# Side-chain replacements in a minibinder for a mycobacterial reductase

The starting design was a 73-residue minibinder, modelled with two helices against a flavin-dependent reductase from Mycobacteroides. Every statement about binding here rests on a prediction, and structures and outcomes alike were computed rather than measured.

Target sequence: MPTSLDEYRRLRDTRVGVDRTRTLSFYRTLSSTVSIVSAMSEELGPLGLTVSAVSAVSAEPPLLSVCLAHESQTLRAAAESGRFAVHVLQAHQRGLATEFATSNTPRFRAHGFAHTFGAPVLTEAETWTVCDVVDTCGYGDRTLLIGHVIHTHEGTKGAPLVWHDSSFLPVTEHQERD

Starting binder: SRYKRFDDVSEAELRRIFRILVNFIKNYGLDPKNVDDETLQDMVRYFLSIRGINDDDFFRQFLRRFREFVRSQ

Folding the sequences together gives this model.
Amino acid sequence: MPTSLDEYRRLRDTRVGVDRTRTLSFYRTLSSTVSIVSAMSEELGPLGLTVSAVSAVSAEPPLLSVCLAHESQTLRAAAESGRFAVHVLQAHQRGLATEFATSNTPRFRAHGFAHTFGAPVLTEAETWTVCDVVDTCGYGDRTLLIGHVIHTHEGTKGAPLVWHDSSFLPVTEHQERD
Amino acid sequence: SRYKRFDDVSEAELRRIFRILVNFIKNYGLDPKNVDDETLQDMVRYFLSIRGINDDDFFRQFLRRFREFVRSQ
């Protein structure tokens, strides 16, 4: 026989759904591409942040999404300027991904970059896009940034950098075939 | 869309969206205070369509409030 009032209070005080530990365990089973999101800050200059939560949203109109922490300086720069870039990384670029894993104001200047359609683009990137900001929405502990894709670039192909189980997957059997 | 009717949009949410729209317009080299009316209407209608909003009544009310917002800045 349940302790009806105490059980009700316990259920009420916990949200419906799985706990944080089980949630994060499940999220580690997902595999994601690794990208760097960048924007120009008037105060700080070019900023970049490594992310694993970039998604294609729509082909017509061309939209993508990026999920960022609420306090991200890069998110703030994107929102304030109205423009941002997304750099899709290749497997050989894990060092670059590690370098931008936390917001660090001066690191972007240590790399070569170009001002491209109002956003800073790393010259090392082979695959990138520049977007207009068209929405930001808060969900739980994250902000969803919606971008309208206005320019794309695809350079030399290579193996993708993949994030899985809290680590980069090893460089694999991907081979150039011609 | 997140909104069924214009009246469902809070004042705080409108101001947030208006700031995004100001930047959207500026990033094409235009000044929201001085852009010609036909261009402004086209850009606002397109901006709303990106957000899934195609209702004419919503558009008219949004545009009116956006013009007030721009004038007050």

The binder's first helix laid Arg16, Ile20, Phe24 and Tyr28 along the target strand running from Asp132 to Thr136, while Asn23 and Asn27 hydrogen-bonded to the target backbone between Ala79 and Arg83. From the second helix, Tyr46, Phe47, Ile50 and Arg51 reached a patch formed by the target's Val134, Asp135 and His148. Each variant changed only the binder and was compared with the working design, meaning the best one so far.

1. Phe24→His changed a ring that rested against the target's Asp132 and Val134. The binder with this replacement was predicted to underperform the starting design. No reliable bound arrangement emerged, but histidine may be too small and polar to cover the same surface.

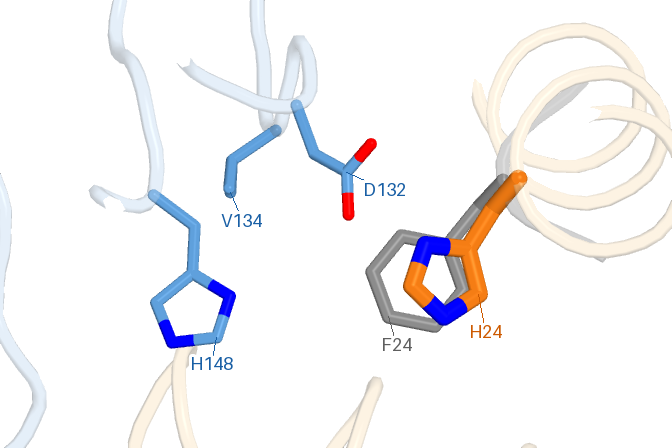
Phe24→His near the target's Asp132, Val134 and His148, with the old side chain in gray, the new one in orange and target residues in blue. Only one of the repeated predictions is pictured each time, with dashes for its possible hydrogen bonds; the discussion ignores those that don't recur across predictions.

2. Ile20→Arg replaced a side chain lying across the target's Val133, Val134 and Asp135. The computed binding call was a large loss. The binder could not be placed with confidence. Despite the acidic Asp135 nearby, a long, charged residue probably fits poorly against the valines.

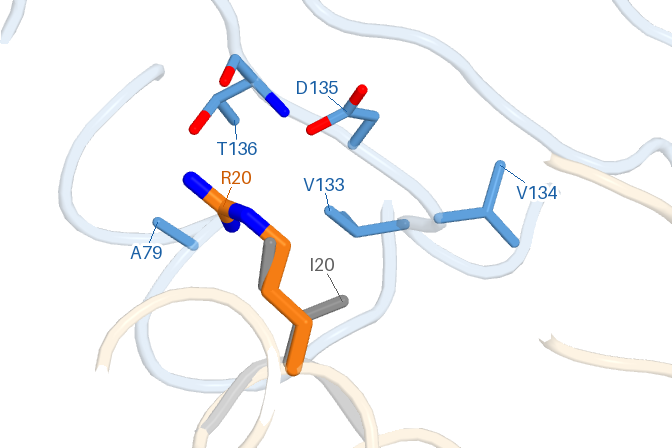
Ile20→Arg laid onto the earlier design's pose, beside target residues Val133 to Thr136.

3. Ile50→Val shortened a residue that touched the target's Val134 and His148. The variant's predicted affinity decreased. Its pose was uncertain, though isoleucine's extra carbon plausibly helps fill the space between the proteins.

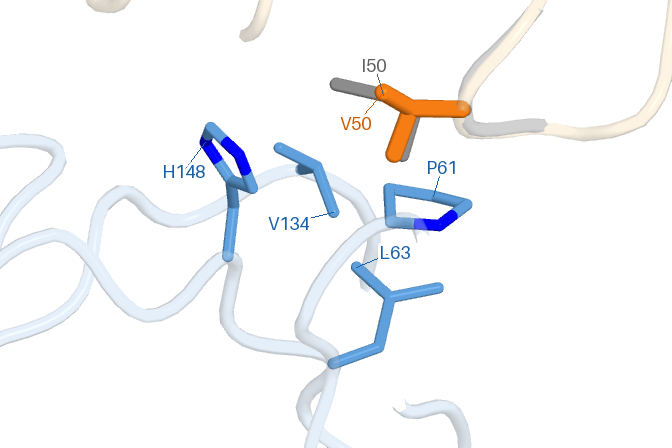
Ile50→Val laid onto the earlier design's pose, with the target's Pro61, Leu63, Val134 and His148.

4. Tyr28→His exchanged a ring that leaned on the target's Asp132 and hydrogen-bonded to it. This binder was predicted to outbind the starting design by a wide margin and became the working design. His28 kept the hydrogen bond without the packing, and binder Ile20 lost touch with target Val133. The contacts do not explain the gain, although histidine may suit these charged surroundings better than tyrosine's greasier ring.

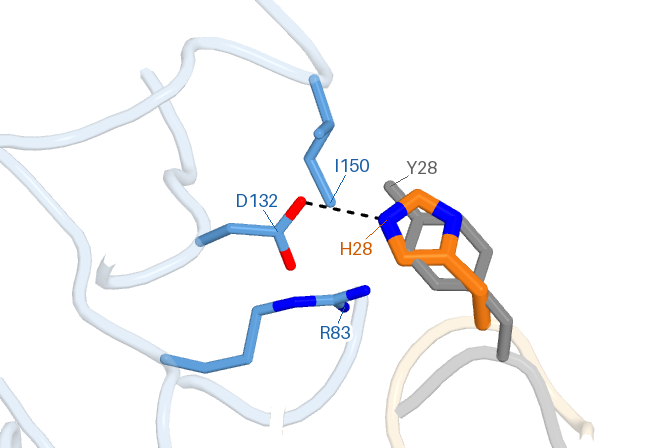
Tyr28→His beside the target's Arg83, Asp132 and Ile150.

5. Arg16→Lys and Arg51→Met came together. Both arginines formed salt bridges with the target's Asp135, with Arg16 also hydrogen-bonding to Thr136 and Arg51 to the Val134 backbone. The predicted effect on binding was essentially no change, and neither replacement was kept. Lys16 retained the salt bridge and the bond to the Thr136 backbone, while Met51 only grazed Asp135. Arg51's polar contacts seemed dispensable.

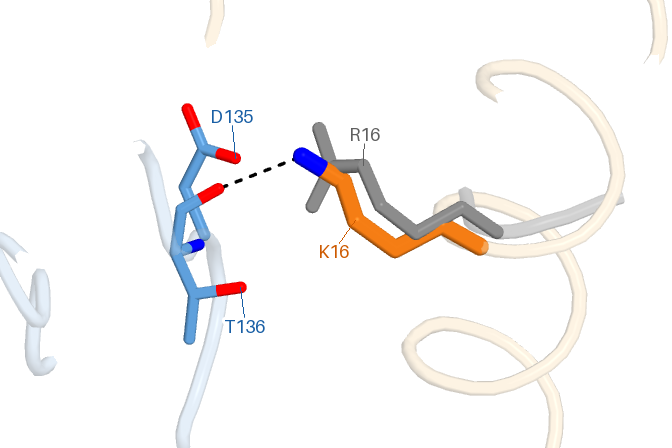
Arg16→Lys beside the target's Asp135 and Thr136.

6. His28→Met and Tyr46→Phe altered the hydrogen-bond partners of the target's Asp132 and His148, respectively. Predicted affinity fell sharply. Met28 merely brushed target Arg83. Phe46 still lay against the target's Pro61 and His148, without the hydrogen bond, and binder Ile50 lost contact with both. The missing bonds or the looser packing could be responsible, and the two replacements cannot be judged separately.

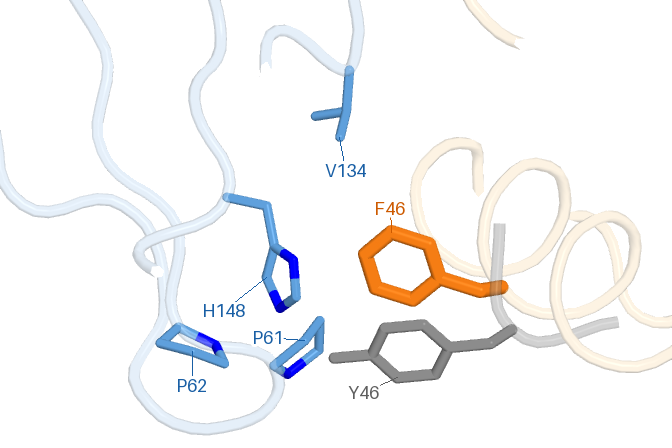
Tyr46→Phe near the target's Pro61, Val134 and His148.

7. Arg16→Gly removed the side chain that reached the target's Asp135 and Thr136. In the model, this binder roughly matched the working design, which stayed as it was. Gly16 made no lasting contact with the target. Salt bridges at an interface's edge often add little because water competes for the charges, which may have applied here.

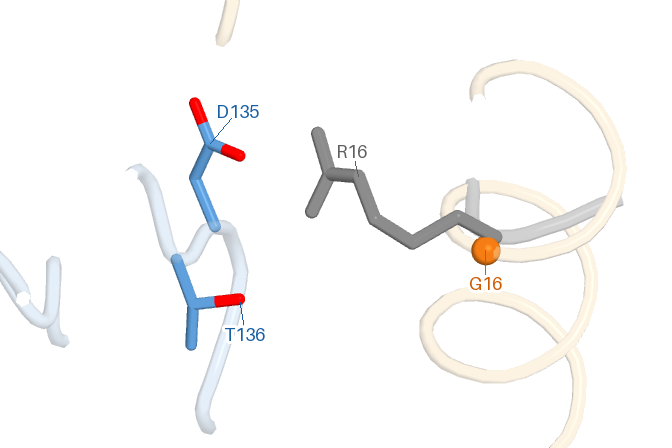
Arg16→Gly beside the target's Asp135 and Thr136.

8. Asn23→Tyr enlarged a residue that hydrogen-bonded to the target's Glu80 backbone and touched Gly82. The computed call was a loss of binding. Tyr23 kept that bond and spread over Glu80, Ser81 and Gly82, so the contacts offer no clear cause. A compact amide may simply fit this stretch of backbone better.

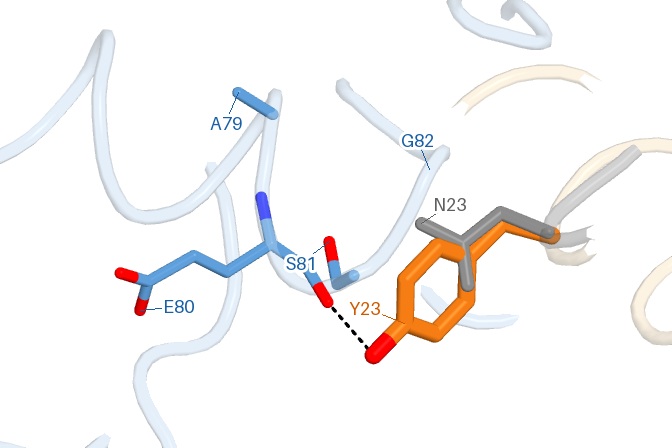
Asn23→Tyr alongside target residues Ala79 to Gly82.

9. Ile20→His and Phe47→Asp changed two hydrophobic neighbours of the target's Val134. The variant's modelled affinity dropped steeply, and no dependable pose was found. Surrounding a valine with polar and charged groups is probably costly, though each replacement's share is unknown.

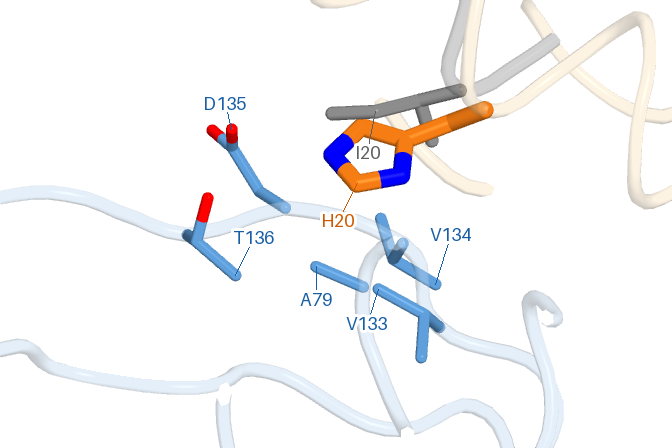
Ile20→His near the target's Ala79 and Val133 to Thr136.

10. Ile20→Phe put an aromatic ring where isoleucine met the target's Val134. The resulting binder was expected to underperform the working design. Phe20 touched the whole target stretch from Val133 to Thr136, so broader contact was not enough. Together with the arginine result, this suggests that the site prefers a compact hydrophobic shape.

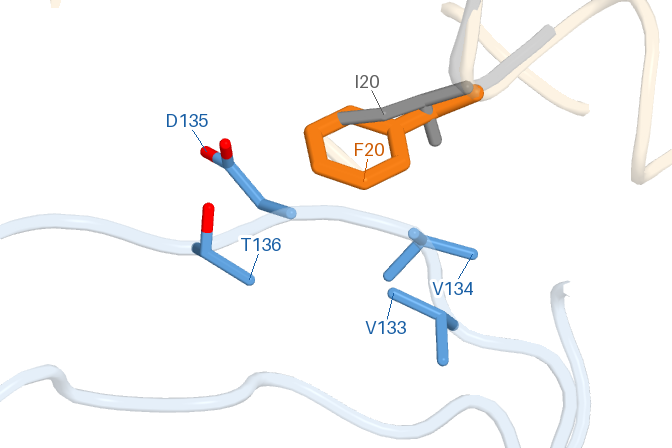
Ile20→Phe alongside target residues Val133 to Thr136.

11. Arg51→Ala trimmed the side chain that paired with the target's Asp135 and bonded to the Val134 backbone. The binding prediction showed no real change, and arginine stayed. Ala51 had no consistent target contact, again suggesting that these interactions contributed little.

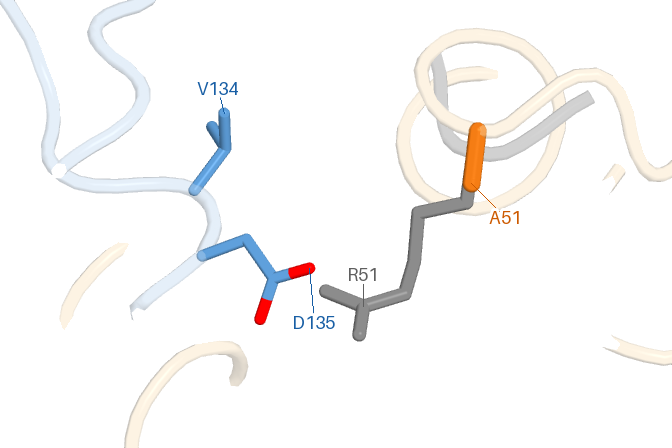
Arg51→Ala beside the target's Val134 and Asp135.

12. Phe24→Asn swapped the ring on the target's Asp132 and Val134 for a small amide. Computed affinity decreased. Asn24 scarcely reached Asp132, binder Phe47 lost contact with Val134, and binder Arg51 traded its hold on target Asp135 for packing against Val134. As with histidine, a smaller polar residue seemed a poor substitute, perhaps because phenylalanine also supports the surrounding packing.

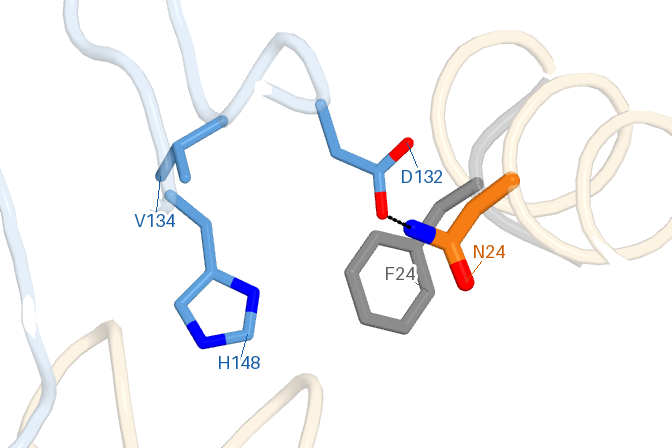
Phe24→Asn near the target's Asp132, Val134 and His148.

13. Arg51→Pro again replaced the arginine contacting the target's Val134 and Asp135. The predicted result was a large loss of binding, with no trustworthy pose. Since alanine was tolerated, the likely cause was proline itself, which lacks a backbone amide hydrogen and could disrupt the second helix.

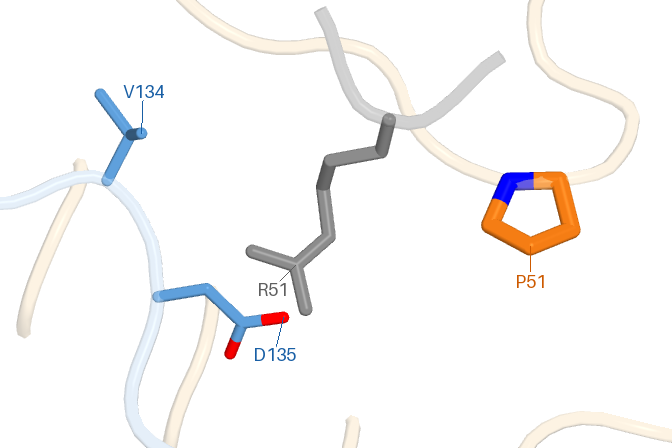
Arg51→Pro laid onto the earlier design's pose, beside the target's Val134 and Asp135.

14. Arg16→Lys and His28→Arg changed, respectively, the partner of the target's Asp135 and Thr136 and the residue hydrogen-bonded to Asp132. This binder was predicted to outbind the working design, and both replacements were carried forward. Arg28 formed a salt bridge with Asp132, despite lying near the target's positive Arg83. Lys16 kept the bridge to Asp135, while binder Glu13 came close to that like-charged residue. The new salt bridge is a plausible explanation, but neither replacement was tested alone.

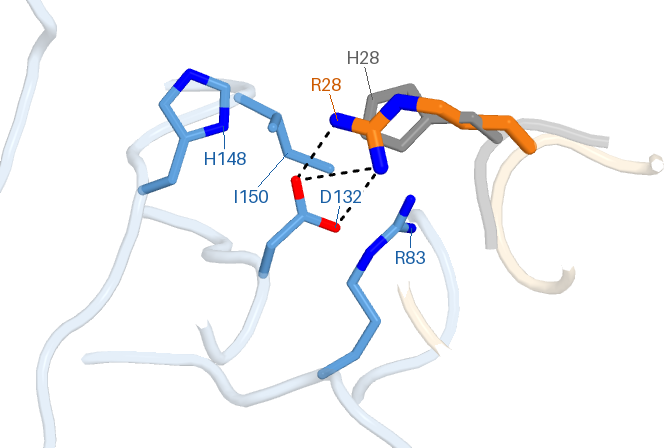
His28→Arg near the target's Arg83, Asp132, His148 and Ile150.

15. Arg51→Tyr put a neutral ring in place of the arginine on the target's Val134 and Asp135. Predicted affinity was about maintained, and the replacement was not adopted. Tyr51 bonded to the Val134 backbone and rested on Asp135 without a salt bridge, further evidence that charge was optional here.

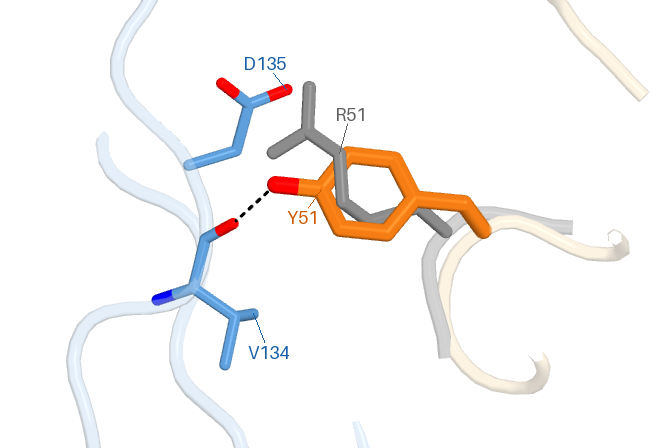
Arg51→Tyr beside the target's Val134 and Asp135.

16. Ile25→Phe and Arg28→Lys changed a residue with no stable target contact and the salt-bridge partner of the target's Asp132. The binder with both was predicted to fall short of the working design. Phe25 stayed off the target, and Lys28 kept the bridge, still close to target Arg83, so the contacts leave the result unexplained. Lysine's different geometry or crowding within the binder by Phe25 could be the cause.

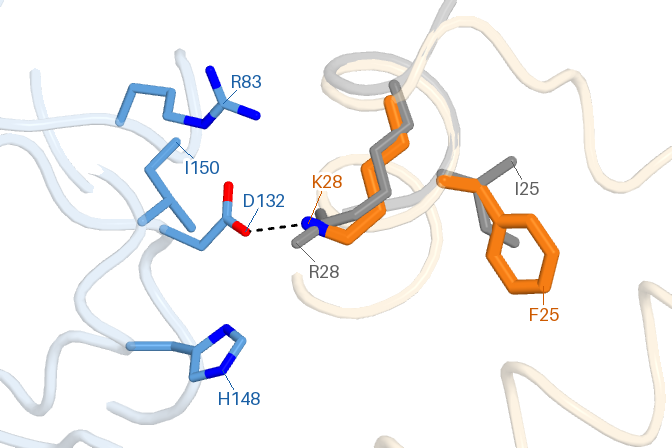
Arg28→Lys and Ile25→Phe, with the target's Arg83, Asp132, His148 and Ile150.

17. Tyr46→Lys replaced a ring that lay against the target's His148 and hydrogen-bonded to it. The computed binding call was a gain, making this the working design. Lys46 had no persistent target contact, while binder Phe24 lost its packing against target Val134, as did Ile50 against Leu63. These changes do not account for the gain, though longer-range attraction to the acidic target strand is one possibility.

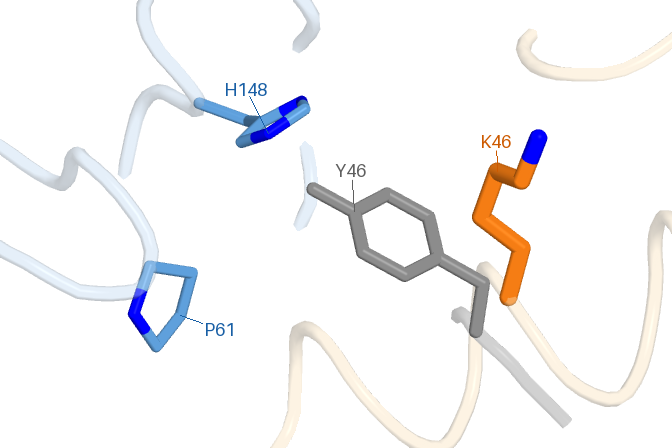
Tyr46→Lys near the target's Pro61 and His148.

The best design overall carried Arg16→Lys, Tyr28→Arg (by way of histidine) and Tyr46→Lys, and was predicted to bind far better than the start, with a confidently modelled interface.

Final binder: SRYKRFDDVSEAELRKIFRILVNFIKNRGLDPKNVDDETLQDMVRKFLSIRGINDDDFFRQFLRRFREFVRSQ

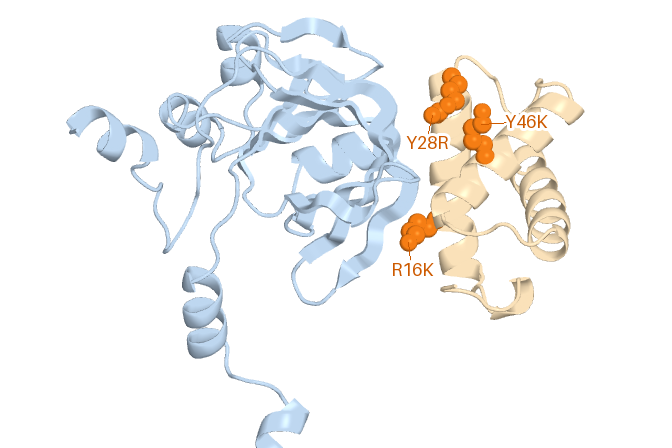
The whole final complex, with the target in pale blue, the binder in pale orange and side chains that differ from the start as orange spheres.

For this target, the predictions favor a hydrophobic core on and around its Val134. On the binder, that means isoleucine at positions 20 and 50, with phenylalanine at 24. Beside that core, they favor a polar partner for the target's Asp132 at position 28, where histidine beat tyrosine and the best design had arginine. Asn23 and Asn27 supply hydrogen bonds to the target backbone, although Asn27 was never varied. Lysine is preferred to tyrosine at 46 even without direct contact, while positions 16 and 51 tolerate quite different side chains.

The predictions argue against polar or charged residues in the core, large rings at 20 or 23, a shorter side chain at 50, and proline at 51.